# Designing a minibinder for a Xanthomonadales HIT family protein

Target, a HIT family protein from Xanthomonadales (possibly one domain of it): MSEFELDPRLAGDSVALADIGAIHVRAMVNAPWPWLVLIPCHPEAVELFDLPAALSAELWSLAYALGPILKREFGADKLNYGALGNVVSQLHLHVIARQVGDPGWPSPVWGRNEPELTPESAADRLLRLQHCLRLL

Starting binder: RTPEEDARLAALEQFVIGKSLKYHDALRVRKAEGTPGSLAEAKRAFRRRMAAKRRLARYRRRLGL

All structures and effects on binding described here are computed predictions, not laboratory measurements.

## Contacts from both binder helices

Problem 1: Is changing binder serine 20 to aspartate and histidine 24 to leucine an upgrade?

Solution: No, it is a large predicted downgrade. In the parent, meaning the best design so far, Ser20 rests on target Gly12, and His24 hydrogen-bonds to the backbone of target Ala11 and Ser14. Leucine's side chain cannot make such bonds, but the variant has no reliable pose and neither change can be blamed alone. The parent stays.

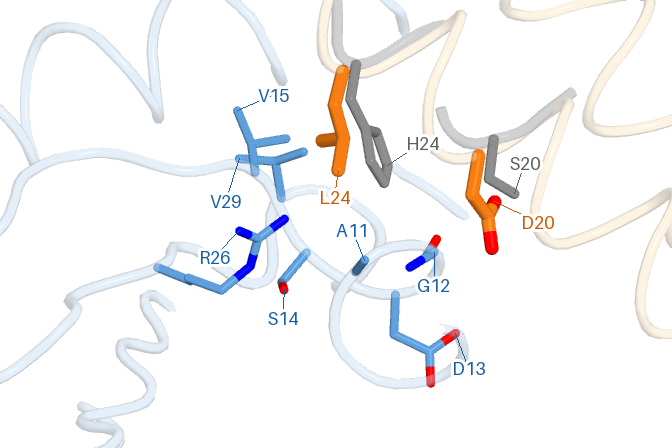
Serine 20 to aspartate and histidine 24 to leucine, overlaid on the parent's pose near target Ala11 to Val15, with old side chains gray, new ones orange and target residues blue. In every panel, a dashed line is a polar contact in that particular model; a bond that most other predictions lack is treated as absent in the text.

Problem 2: What is the impact of changing binder leucine 39 to glutamine?

Solution: Predicted binding strength falls sharply, and the change is dropped. Leu39, on the second helix, lies against target Glu120. The variant cannot be placed with confidence, so a need for nonpolar packing here is only an inference.

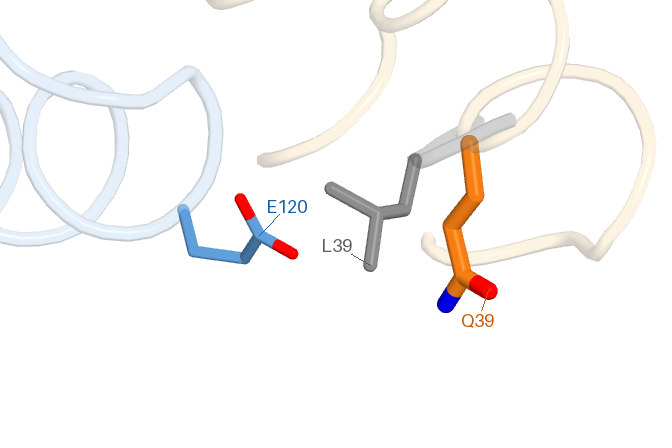
Leucine 39 to glutamine, overlaid on the parent's pose beside target Glu120.

Problem 3: How is binding affected by changing binder arginine 28 to leucine?

Solution: Very positively, in the prediction, and this variant becomes the parent. Both side chains reach target Val15 from the first helix. Leucine probably suits that nonpolar partner better than a long, charged arginine does.

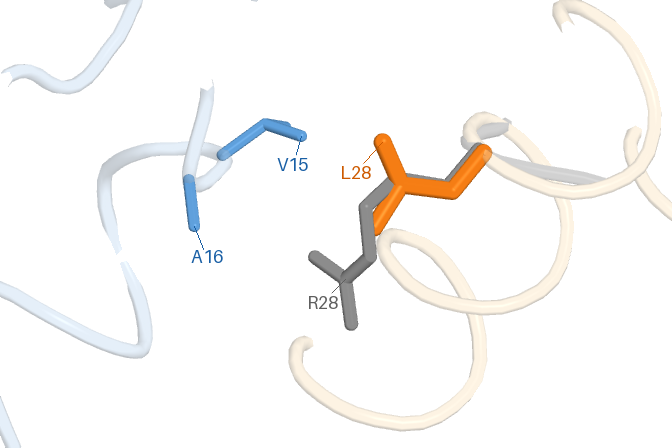
Arginine 28 to leucine, beside target Val15 and Ala16.

Problem 4: With histidine 24 to asparagine and lysine 43 to arginine, does the binder's stickiness toward the target change?

Solution: Yes, it is predicted to be stickier, and both changes carry forward. Asn24 keeps the backbone hydrogen bonds to target Ala11 and Ser14 and also bonds to Gly12. Arg43, like lysine, touches target Pro119 and forms a salt bridge with Glu120. This trial cannot separate their contributions.

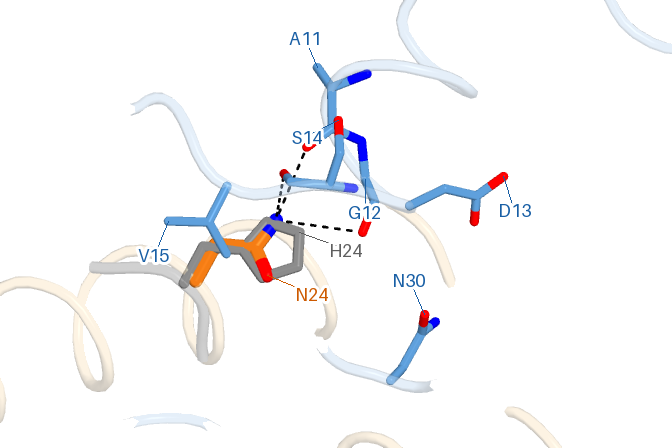
Histidine 24 to asparagine, beside target Ala11 to Val15.

## Around target Ala11

Problem 5: What is the likely effect of changing binder leucine 21 to glutamate and asparagine 24 to alanine?

Solution: A large loss in predicted binding, so the parent stays. Glu21 loses leucine's contact with target Ala11, while Ala24 still touches target Val15 but gives up the backbone hydrogen bonds. The binder shifts: its Glu13, Val16 and Ile17 gain contacts as Ser20, Tyr23 and Leu28 lose theirs. Either change could be responsible.

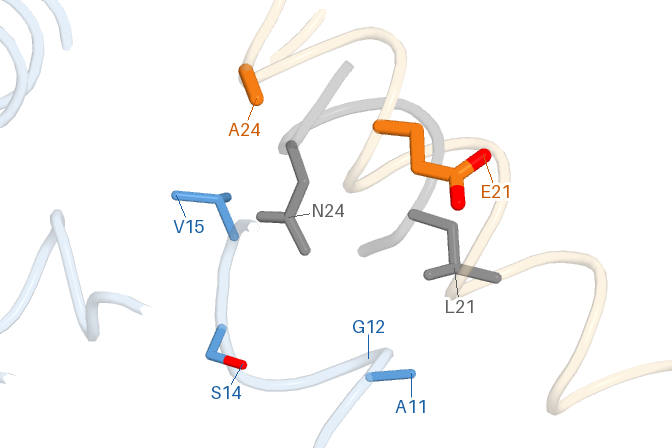
Leucine 21 to glutamate and asparagine 24 to alanine, near target Ala11, Gly12, Ser14 and Val15.

Problem 6: Is changing binder leucine 21 to isoleucine an upgrade?

Solution: No, it is more of a predicted sidegrade, and Leu21 stays. Both isomers sit against target Ala11, suggesting that this nonpolar contact tolerates different branching.

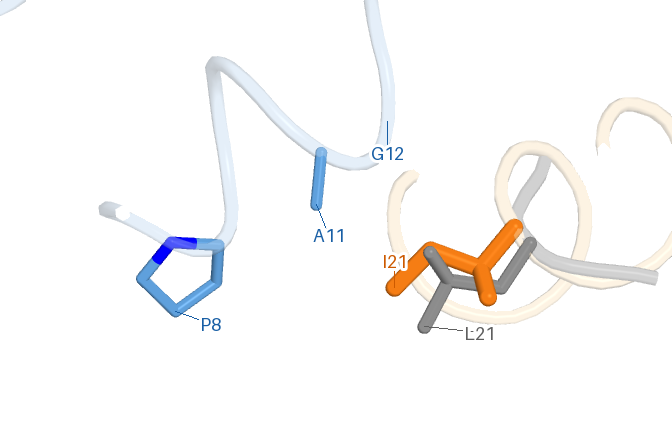
Leucine 21 to isoleucine, near target Pro8, Ala11 and Gly12.

## Around target Pro119

Problem 7: What is the impact of changing binder phenylalanine 46 to tyrosine?

Solution: Predicted binding strength is essentially unaffected, and Phe46 stays. Either ring lies against target Pro119, and the added hydroxyl finds no new target partner.

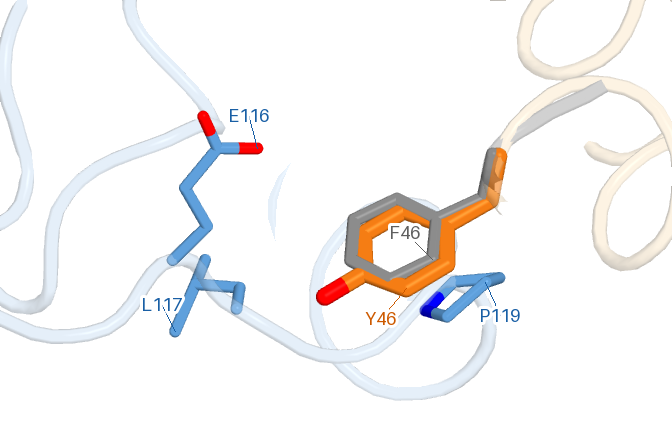
Phenylalanine 46 to tyrosine, near target Glu116, Leu117 and Pro119.

Problem 8: How is binding affected by changing binder tyrosine 23 to histidine?

Solution: Very negatively, as modelled, so Tyr23 stays. It too contacts target Pro119. Aromatic rings often pair well with proline, and the smaller, more polar histidine may do so poorly, though the variant yields no dependable pose to confirm this.

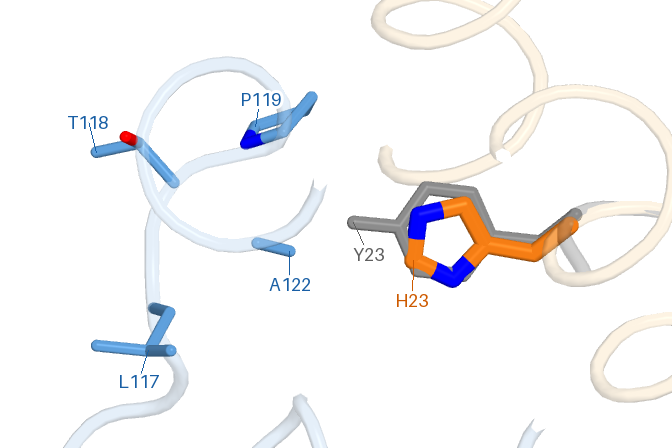
Tyrosine 23 to histidine, overlaid on the parent's pose near target Pro119 and Ala122.

## The end of the binder's first helix and its surroundings

Problem 9: With valine 29 to threonine, does the binder's stickiness change?

Solution: No, it is predicted to be about equally sticky, and the parent stays. Neither side chain makes lasting contact with the target, which probably explains the tolerance.

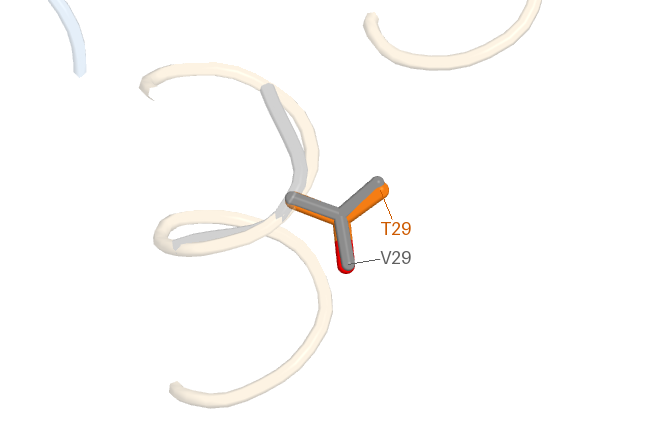
Binder valine 29 to threonine, with no target residue near enough to draw.

Problem 10: What is the likely effect of changing binder lysine 31 to arginine?

Solution: No real change in predicted binding, so the parent stays. Both long, positive side chains lie along target Leu126 and Leu127 and hydrogen-bond to Gln130.

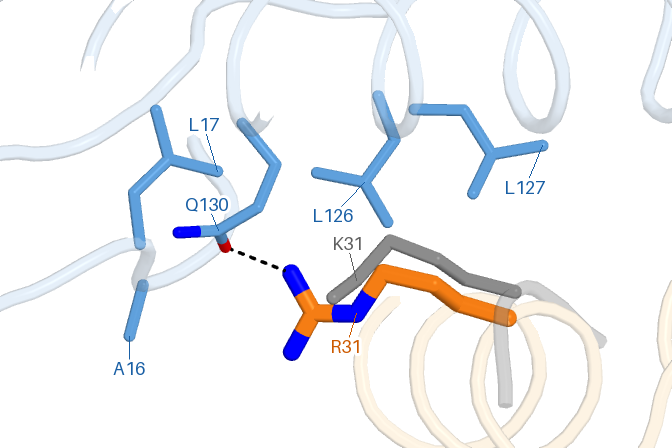
Lysine 31 to arginine, near target Leu126, Leu127 and Gln130.

Problem 11: Is changing binder arginine 43 to methionine an upgrade?

Solution: No, it is a predicted sidegrade, and Arg43 stays. Methionine keeps the contact with target Pro119 but loses the salt bridge to Glu120. Other binder residues may compensate: Arg30 now pairs with that glutamate, Leu27 reaches target Leu126, and Leu39 reaches target Pro119.

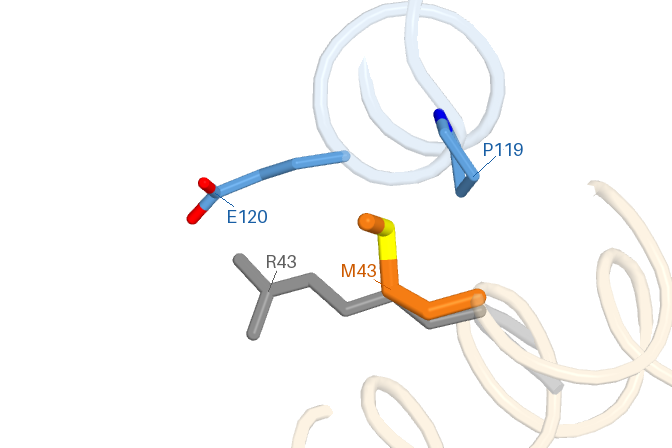
Arginine 43 to methionine, beside target Pro119 and Glu120.

Problem 12: What is the impact of changing binder leucine 27 to alanine and arginine 30 to aspartate?

Solution: Predicted binding strength drops steeply, and neither change is kept. In the parent, Leu27 covers target Pro119, Ala122 and Ala123, and Arg30 touches target Ala123. Neither replacement holds a contact, and the binder adopts a different pose. Lost nonpolar bulk or a negative charge near target Glu120 could each contribute.

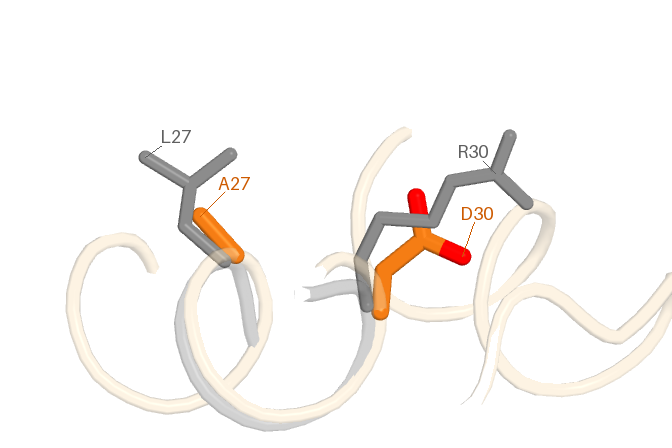
Leucine 27 to alanine and arginine 30 to aspartate, with the parent overlaid on the new pose and no target residue near enough to draw.

## Along the binder's first helix

Problem 13: How is binding affected by changing binder lysine 31 to tyrosine?

Solution: Negatively, in the prediction, so the parent stays. Tyr31 touches target Leu126, Leu127 and Gln130, and hydrogen-bonds to target Arg134 instead of Gln130. These contacts do not explain the loss, though the bulky ring may fit awkwardly.

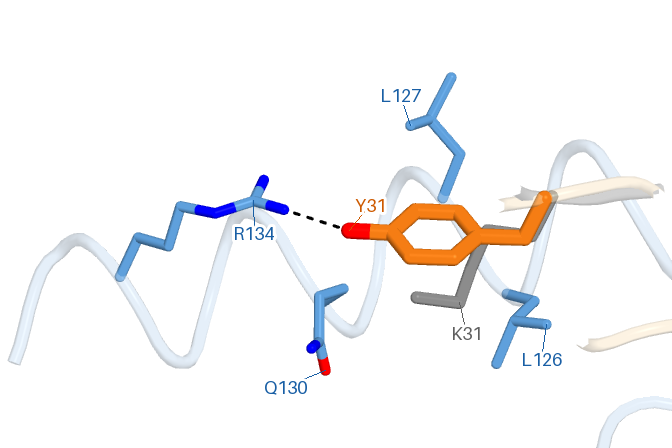
Lysine 31 to tyrosine, near target Leu126, Leu127, Gln130 and Arg134.

Problem 14: With asparagine 24 to threonine, does the binder's stickiness change?

Solution: No, predicted stickiness is about equal, and Asn24 stays. Threonine keeps the backbone hydrogen bond to target Ala11 and simply rests against Gly12 through Val15. Binder Leu21 and Leu27 gain contacts, while Leu27 and Lys31 lose others along the target helix bearing Ala123. Asparagine's additional hydrogen bonds therefore seem replaceable.

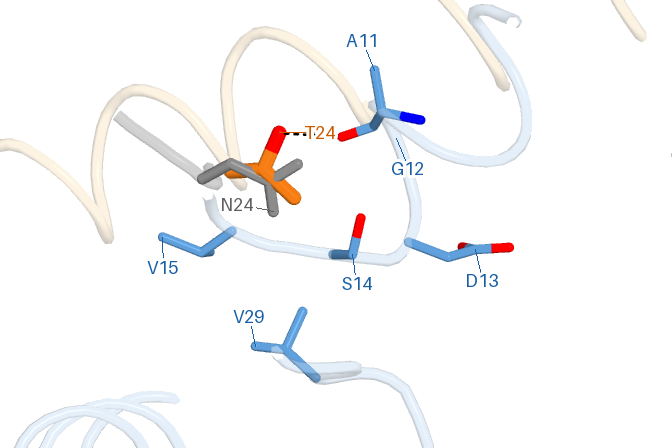
Asparagine 24 to threonine, beside target Ala11 to Val15.

Problem 15: What is the likely effect of changing binder lysine 31 to valine?

Solution: A gain in predicted binding, and this variant becomes the parent. Val31 gives up the hydrogen bond to target Gln130, keeps touching Leu126 and Leu127, and adds Ala123. Since arginine makes little difference and tyrosine does worse, this patch seems to prefer a compact, nonpolar side chain.

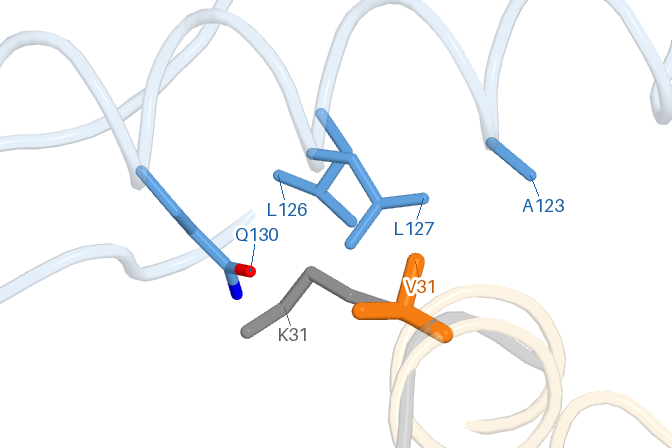
Lysine 31 to valine, near target Ala123, Leu126, Leu127 and Gln130.

Problem 16: Is changing binder serine 20 to glycine an upgrade?

Solution: No, it is a large predicted downgrade, and Ser20 stays. Glycine removes the side chain that meets target Gly12 and may loosen the binder's helix. Without a trustworthy pose, both explanations remain tentative.

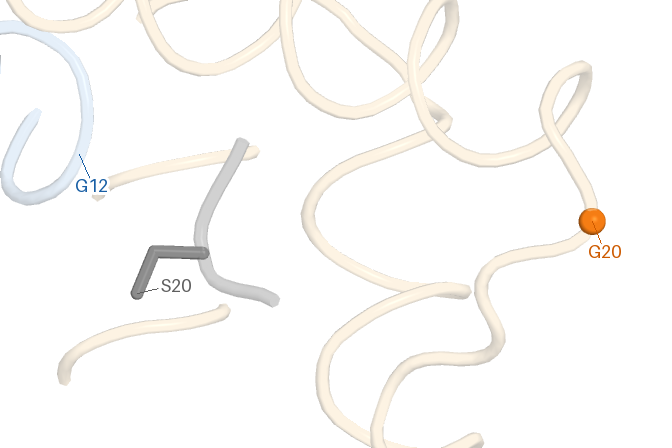
Serine 20 to glycine, overlaid on the parent's pose beside target Gly12.

## The whole interface

The best design comes from trial 15 and is predicted to bind far better than the start. It carries arginine 28 to leucine, histidine 24 to asparagine, lysine 43 to arginine and lysine 31 to valine.

Final binder: RTPEEDARLAALEQFVIGKSLKYNDALLVRVAEGTPGSLAEARRAFRRRMAAKRRLARYRRRLGL

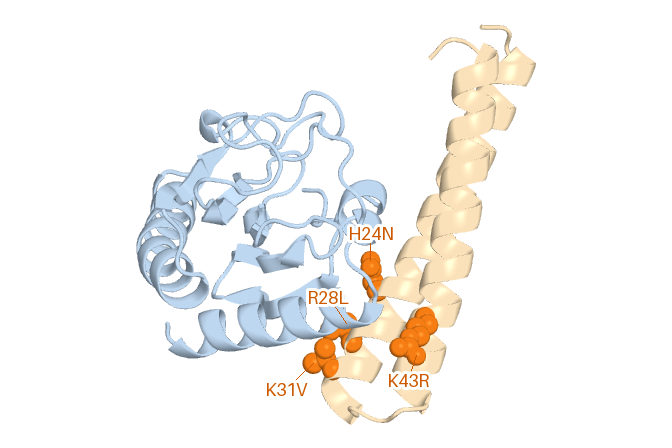
The final complex, with the target pale blue, the binder pale orange and side chains that differ from the start as orange spheres.

On the binder's first helix, the predictions favor nonpolar side chains facing nonpolar partners: Leu28 on target Val15, and compact Val31 on target Ala123, Leu126 and Leu127. Leucine or isoleucine at 21 covers target Ala11, and Leu27 covers target Ala122 and Ala123. Among these sit serine at 20, tyrosine at 23 and, at 24, a side chain that can hydrogen-bond to the target's backbone, such as asparagine or threonine.

On the second helix, they favor leucine at 39 and accept phenylalanine or tyrosine at 46, against target Pro119. Position 43 takes arginine or methionine. Binder Arg49 and Lys53 form salt bridges with target Glu116, though no trial tests them.

The predictions disfavor glycine at 20, histidine at 23, arginine at 28, tyrosine at 31 and glutamine at 39. They also disfavor acidic residues at 20, 21 or 30 combined with lost hydrogen bonding at 24 or lost bulk at 27, although those changes are seen only in pairs.